# Swap by swap: a minibinder for a single-stranded DNA-binding protein

The target is a single-stranded DNA-binding protein from Microbacterium.

Target sequence: MIDTVTVVGRVATEPTPGRTSAGVPVTNFRLASTHRRFDAASGSWVDAGTNWFSIAAFRQLAEHARASLRVGDSVIVSGRLRVRPWESNGKQGTSVDIDADTIGHDLRWGTTAYRPSARPSPAEAGESGDHTTADDEARDAWDQPVETEAA

Starting binder: SKPYSEETVMPLAILAIDYADENPDAEKAKKLIEKVMKIMEPYLGNKNIRGLYRRLKKMKRELEKQ

Co-folded model of the target and the binder:
Amino acid sequence: MIDTVTVVGRVATEPTPGRTSAGVPVTNFRLASTHRRFDAASGSWVDAGTNWFSIAAFRQLAEHARASLRVGDSVIVSGRLRVRPWESNGKQGTSVDIDADTIGHDLRWGTTAYRPSARPSPAEAGESGDHTTADDEARDAWDQPVETEAA
Amino acid sequence: SKPYSEETVMPLAILAIDYADENPDAEKAKKLIEKVMKIMEPYLGNKNIRGLYRRLKKMKRELEKQ
Repeated sequence: MIDTVTVVGRVATEPTPGRTSAGVPVTNFRLASTHRRFDAASGSWVDAGTNWFSIAAFRQLAEHARASLRVGDSVIVSGRLRVRPWESNGKQGTSVDIDADTIGHDLRWGTTAYRPSARPSPAEAGESGDHTTADDEARDAWDQPVETEAA
Repeated sequence: SKPYSEETVMPLAILAIDYADENPDAEKAKKLIEKVMKIMEPYLGNKNIRGLYRRLKKMKRELEKQ
């Protein structure tokens, strides 16, 4: 069973490139979905909370996200949700992860210039049968907690 | 006084970016950005806070053109 989610938020950390133990490209960043309401009576914003997500993008999406996303950009992310505990240096918490299937800029706040990528090589096209297993392996190998993220 | 920390200034910076995008009043948006940037300044040793700070600085420059 796969839990899927779609979230809209801001890129809060610089997309960081990496690779899984199997050599699959990965890009990681934090997404902040801040919920607030404007209080017309006071003329000010009231913070209603922030949801934090750890986004991982794999393969070609990893390269495109790294090239396209900047800190502060508003984005929509759709993918597979993973809620996992972490423990480090006597601290513990819960990480809300999304293995991204799709990432797009939120065009409510700006324009983009779309540049199509080259098609995958014949070797990558030959792998199209079972992406789920490769993605699971990449996610597991990359899985490291961000110690101060919630704090 | 210590009402802020690295953990609390990042959501505040995000809130300021959202406000500036959504609010047509450029002067109110600029004032909020300036206030939030001052709050962030003690924490610029953190690279993620620096990144958000640079984005806010860019937005402030854009609002000053209006």

Every structure and outcome here is a computed prediction, and none has been measured.

## Step 1. What comes of P to E at position 11, G to A at position 51 and R to H at position 55?

Prediction: The trio scores above the starting design and becomes the running best. Binder E11 keeps proline's contact with target W52, adds a hydrogen bond to it and reaches target T50. A51 rests against target V71, which glycine only grazed. H55 gives up arginine's salt bridge with target D73 and its backbone hydrogen bonds, but no longer puts a firm positive charge beside target R10. Any of the three could be responsible.

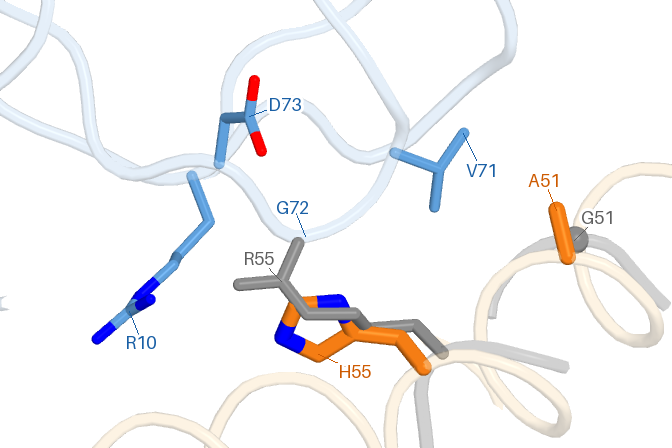
R to H at position 55 and G to A at position 51 near target R10, V71, G72 and D73, with old side chains gray, new ones orange and target residues blue. The close-ups each come from a single predicted structure, whose polar contacts are dashed; the text counts only contacts that most of the models share.

## Step 2. How about A to E at position 16 and Y to F at position 19?

Prediction: This pair scores below the running best. Binder position 16 loses its faint touch on target W45, while F19 only brushes target R36. Binder L32 also leaves target W45, a loss that new contacts elsewhere apparently fail to offset.

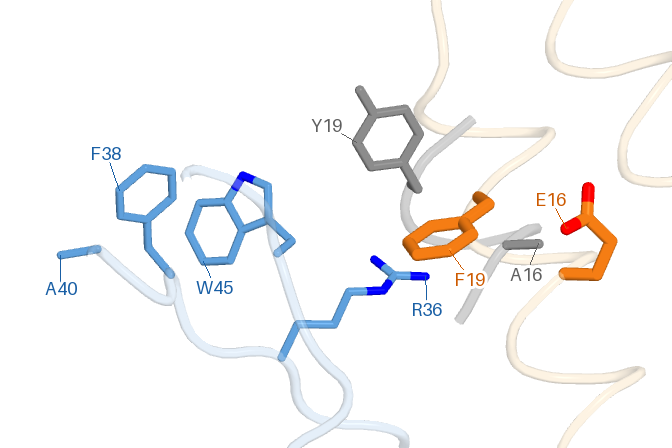
Y to F at position 19 and A to E at position 16, with target R36, F38, A40 and W45.

## Step 3. What about A to L at position 16, A to S at position 51 and L to W at position 52?

Prediction: The variant scores far below the running best, with no reliable placement on the target. Binder A51 and L52 both sat against target V71. A polar serine or bulky tryptophan may suit that patch poorly, though L16 cannot be cleared.

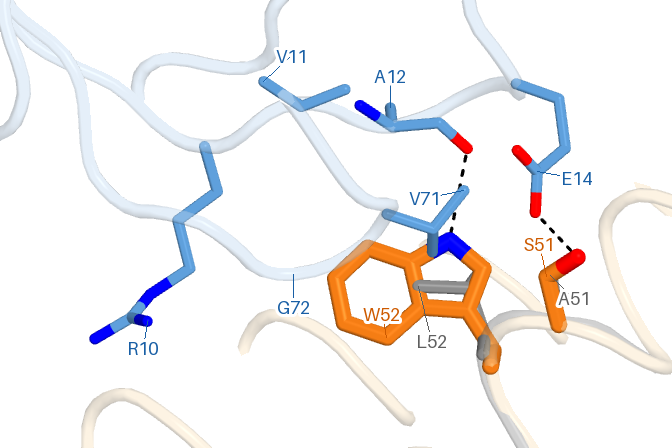
L to W at position 52 and A to S at position 51, around target A12, V71 and G72.

## Step 4. How do L to Q at position 15 and D to P at position 21 fare?

Prediction: Together they score far below the running best. Binder Q15 keeps target T34 but loses target W45. P21 gives up the salt bridge with target R10 and scarcely reaches target W109. Proline also tends to disrupt helices, making it the likelier culprit.

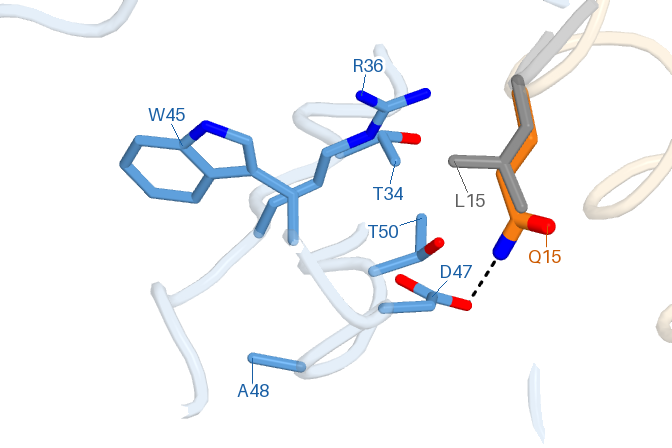
L to Q at position 15, with target T34, R36, W45 and T50.

## Step 5. What follows from E to D at position 22 and L to G at position 52?

Prediction: The result scores far below the running best. Binder D22 still meets target W109, but G52 has almost no hold on target V71, and the binder shifts. Losing leucine's hydrophobic side chain, and putting flexible glycine in a helix, plausibly explains the drop.

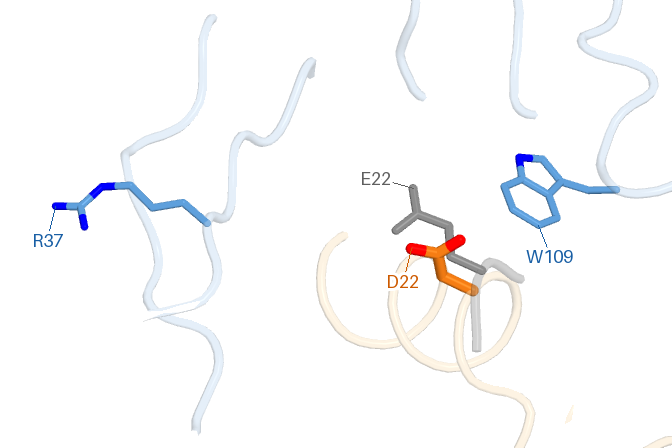
E to D at position 22, beside target R37 and W109.

## Step 6. What happens with I to E at position 14, L to F at position 15 and I to L at position 17?

Prediction: These swaps score far below the running best and leave the binder's position uncertain. Binder I14 nestled against target R10, A12 and A32. Burying a charge there is probably costly, although the other swaps may contribute.

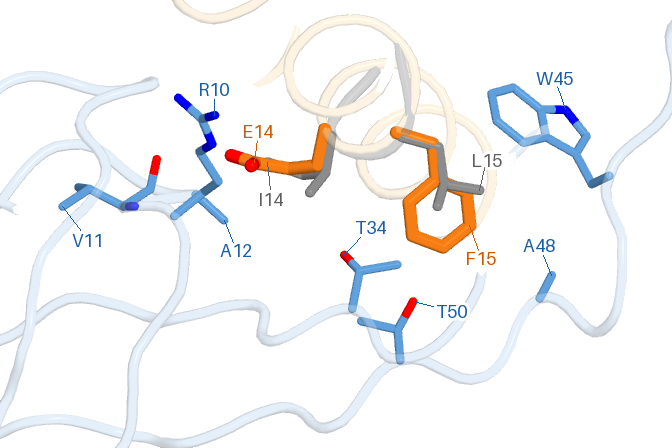
I to E at position 14 and L to F at position 15, overlaid on the earlier pose near target R10, A12, T34 and W45.

## Step 7. Where do M to F at position 10 and E to D at position 11 lead?

Prediction: The pair scores far below the running best, and no dependable complex emerges. Binder M10 lay against target A12 and W52, while E11 hydrogen-bonded to the same tryptophan. A rigid ring may fit worse than pliable methionine, and aspartate has less reach than glutamate.

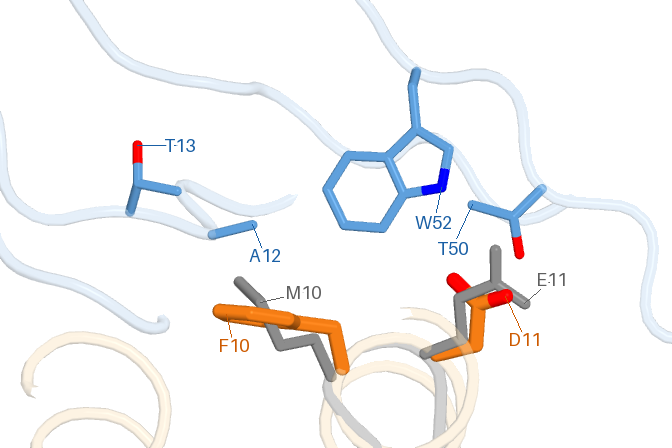
M to F at position 10 and E to D at position 11, overlaid on the earlier pose with target A12, T50 and W52.

## Step 8. What do D to E at position 21, L to F at position 32 and L to M at position 52 do?

Prediction: This combination scores below the running best. Binder E21 preserves the salt bridge with target R10, and M52 adds target G72, but F32 leaves target F38 and W45. The binder shifts, pulling its I14 off target A12 and A32, which may be the main cost.

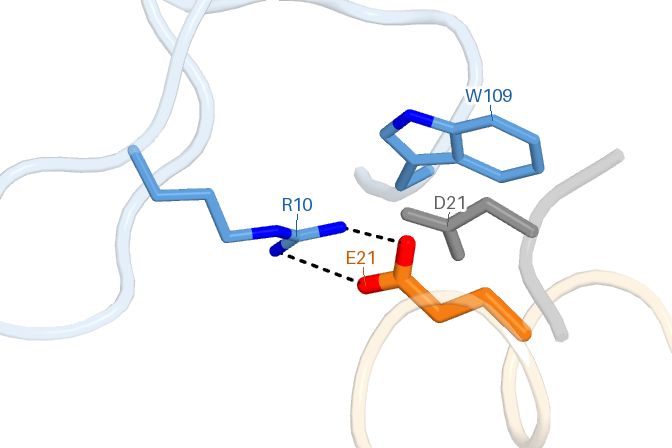
D to E at position 21, with target R10 and W109.

## Step 9. How about E to R at position 11 and L to R at position 15?

Prediction: The variant scores about level with the running best, which stays in place. Binder R11 keeps target T50 but loses target W52, and R15 only skims target T34 and D47. The thinner contacts do not explain the unchanged outcome, but both positions seem tolerant.

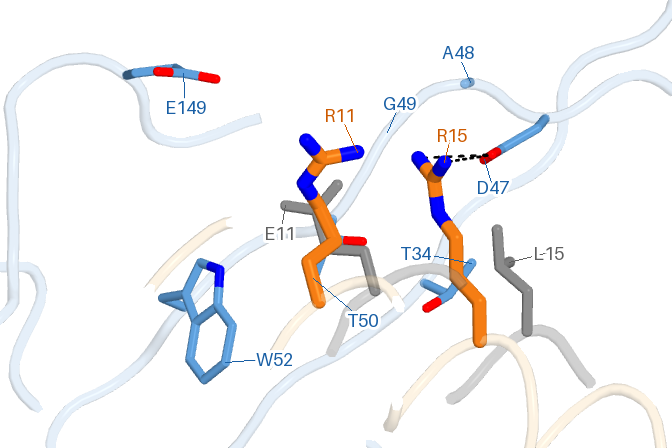
L to R at position 15 and E to R at position 11, near target T34, D47, T50 and W52.

## Step 10. What comes of M to F at position 10 and D to V at position 21?

Prediction: The design scores far below the running best, without a trustworthy pose. Valine cannot replace binder D21's salt bridge with target R10. F10 has now appeared in two large drops, though never alone.

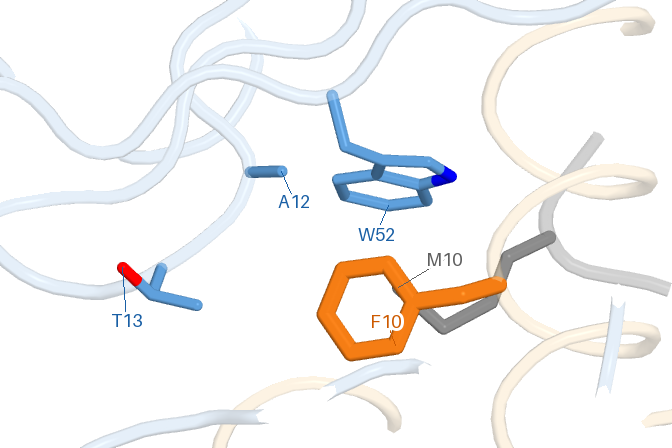
M to F at position 10, beside target A12, T13 and W52.

## Step 11. How do L to W at position 15 and N to H at position 48 fare?

Prediction: They score roughly even with the running best and are not kept. Binder W15 trades target T34 and W45 for a light touch on target R36. H48 stays against target T13 but lacks asparagine's hydrogen bond to the backbone of target E14. Neither lost interaction looks essential.

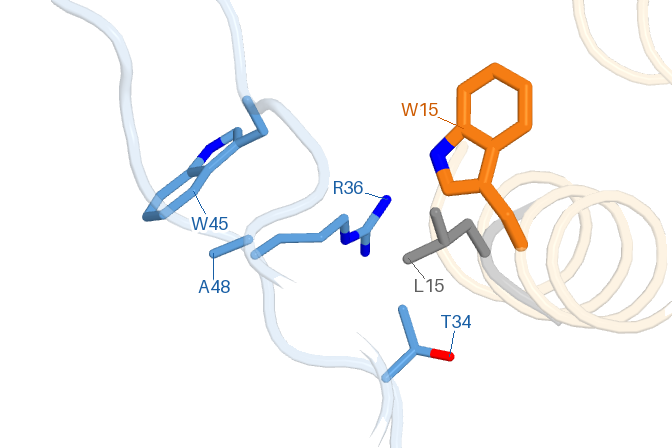
L to W at position 15, with target T34, R36 and W45.

## Step 12. What happens with I to A at position 17 and L to R at position 32?

Prediction: This pair scores above the running best, and both swaps carry forward. Binder A17 still touches target R10, while R32 leaves target F38 and W45 without finding a steady partner. The binder shifts: its H55 gains a hydrogen bond to the backbone of target G72, and its E11 moves its hydrogen bond from target W52 to T50. The smaller alanine may allow this new seating.

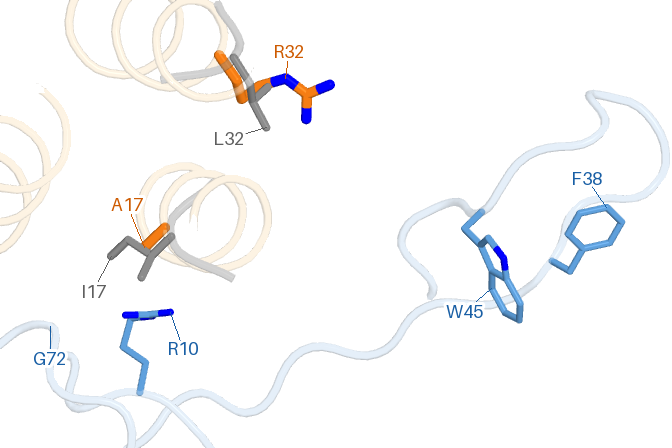
I to A at position 17 and L to R at position 32, with target R10, F38, W45 and G72.

## Step 13. What about E to R at position 11 and A to M at position 17?

Prediction: The result scores below the running best. Binder R11 adds a salt bridge with target D47, and M17 still meets target R10. However, binder M10 loses target A12, and binder H55 loses its hydrogen bond to target G72. Added bulk at 17 may disturb the fit.

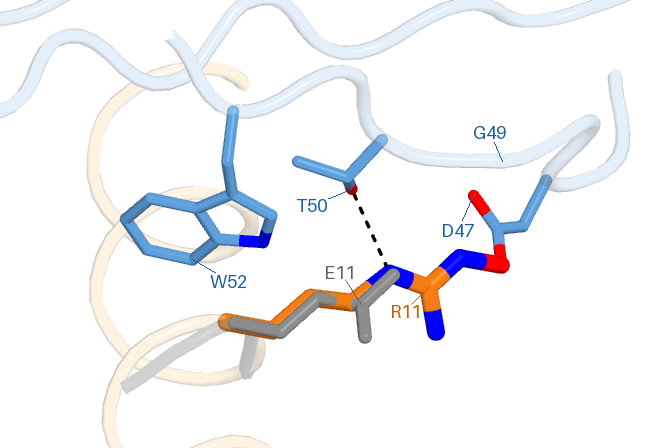
E to R at position 11, near target D47, T50 and W52.

## Step 14. Where do D to E at position 18, K to I at position 47 and N to L at position 48 lead?

Prediction: The three score far below the running best, with no convincing docked position. Binder K47 had no steady partner, and N48 touched target T13. Binder D18 both paired with target R10 and hydrogen-bonded to target T34, so a longer acid might upset that geometry. The blame cannot be divided.

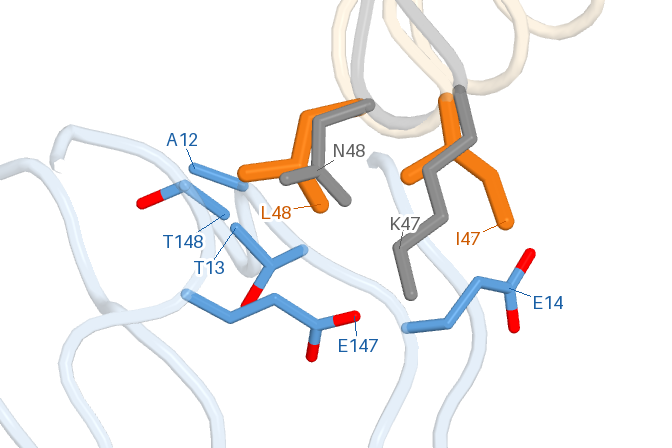
N to L at position 48 and K to I at position 47, overlaid on the earlier pose near target A12, T13 and E14.

## Step 15. What do A to G at position 51 and L to F at position 52 do?

Prediction: The pair scores on a par with the running best, which is retained. Binder F52 spreads across target R10, A12, V71 and G72, but G51 nearly loses target V71, and binder H55 drops its hydrogen bond. Gains and losses may cancel.

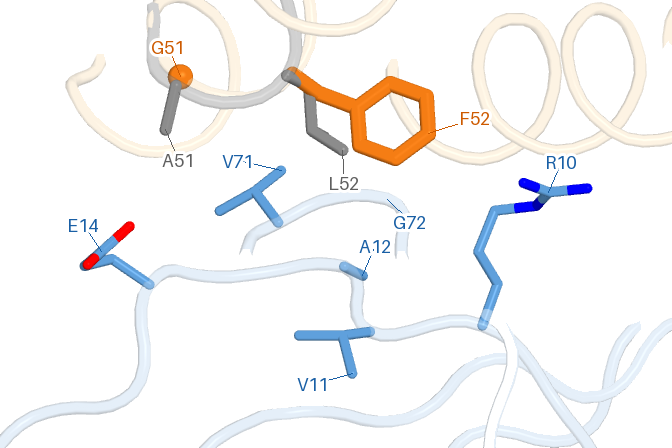
L to F at position 52 and A to G at position 51, with target R10, A12, V71 and G72.

## Step 16. What follows from A to M at position 17 and D to N at position 21?

Prediction: This variant scores far below the running best. Binder N21 still touches target W109 but, being neutral, loses the salt bridge with target R10. As in step 13, M17 comes with the loss of binder H55's hydrogen bond. The steeper fall here suggests that the charge at 21 matters.

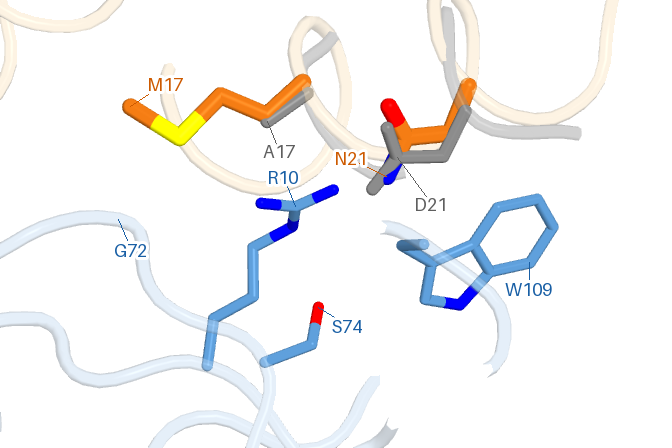
D to N at position 21 and A to M at position 17, near target R10, G72 and W109.

## Step 17. How about E to R at position 7 and L to Q at position 15?

Prediction: The design scores above the running best and takes its place. Binder E7 had no steady contact, whereas R7 lies against target W52 despite the like charge of nearby target R30. Binder Q15 keeps target T34 and uses its amide to hydrogen-bond to target T50, while binder E11 returns to target W52. Either swap may help, and Q15's presence here points further toward proline as the problem in step 4.

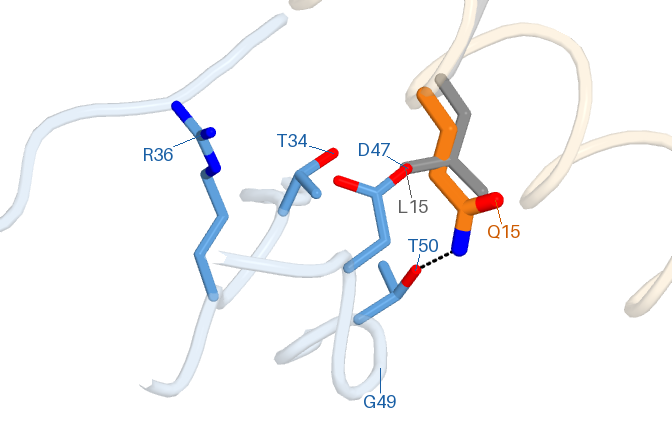
L to Q at position 15, with target T34, R36, D47 and T50.

## Step 18. What comes of I to Y at position 14 and A to Y at position 51?

Prediction: The two tyrosines score far below the running best, and the binder finds no reliable seat. Binder I14 fitted against target R10, A12 and A32, and binder A51 against target V71. One or both sites probably lack room for a large ring.

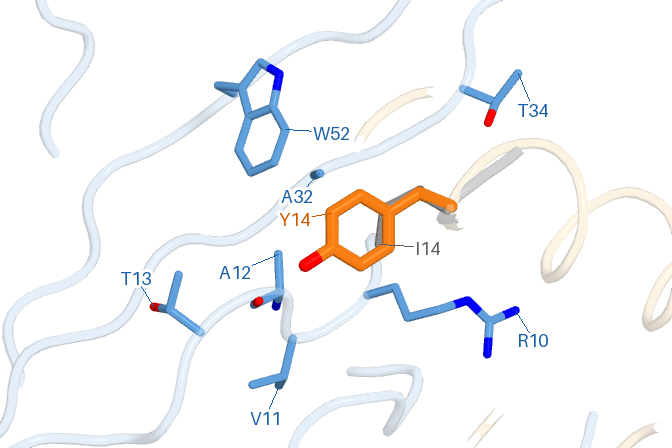
I to Y at position 14, overlaid on the earlier pose with target R10, A12, A32 and W52.

## Step 19. What happens with R to L at position 32 and H to K at position 55?

Prediction: These swaps score below the running best. In the running best, binder R32 now forms a salt bridge with target D47, which L32 exchanges for contact with target W45. Binder K55 loses the hydrogen bond to target G72 and brings a positive charge near target R10. Binder A17 and D18 also lose backbone hydrogen bonds, so repulsion is only one possible cause.

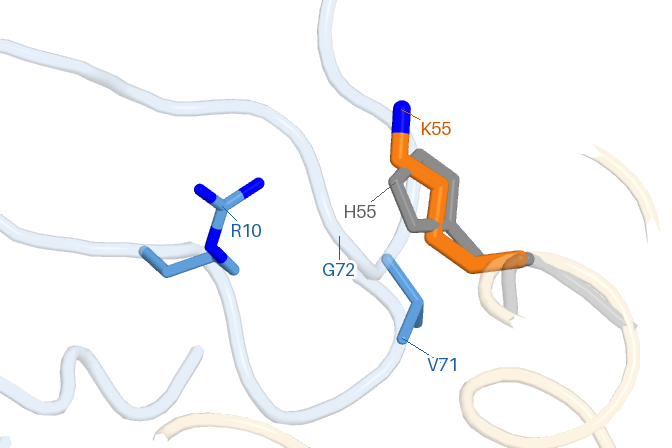
H to K at position 55 near target R10, V71 and G72, with the old binder overlaid on the new pose.

## What this target wants

The overall best is the design from step 17, carrying the swaps from steps 1, 12 and 17. It scores far above the start, and its interface is predicted with confidence.

Final binder: SKPYSERTVMELAIQAADYADENPDAEKAKKRIEKVMKIMEPYLGNKNIRALYRHLKKMKRELEKQ

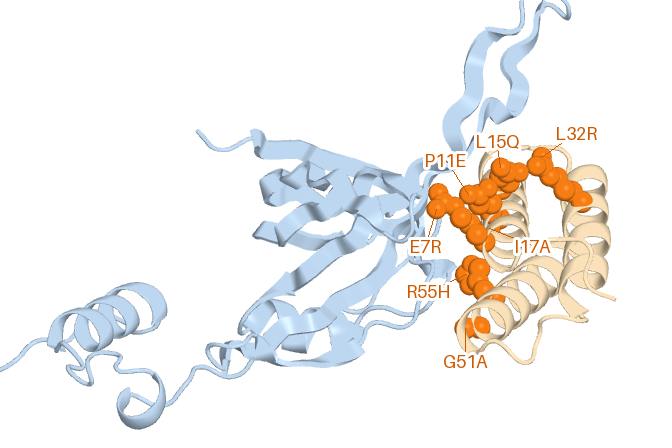
The whole final complex, with the target pale blue, the binder pale orange and side chains that differ from the start as orange spheres.

Because swaps always came in groups, the preferences at single positions are inferences. The predictions favor a binder built around target R10, with aspartates at binder positions 18 and 21 forming salt bridges to it and a small alanine at 17. Binder I14 and M10 supply hydrophobic contact across target A12, A32 and W52.

On the binder's third helix, the predictions favor alanine at 51 and leucine at 52 against target V71, with phenylalanine at 52 apparently tolerated. Histidine at 55 hydrogen-bonds to the backbone of target G72.

Around this core, long polar side chains do well: binder R7 and E11 at target W52, Q15 at target T50, E22 at target R36 and R32 at target D47. Positions 11 and 15 appear forgiving.

The predictions argue against removing the charge at binder position 21, putting a charge or ring at 14, and using phenylalanine at 10, methionine at 17 or glycine at 52. They also caution against lysine or arginine at 55, close to target R10.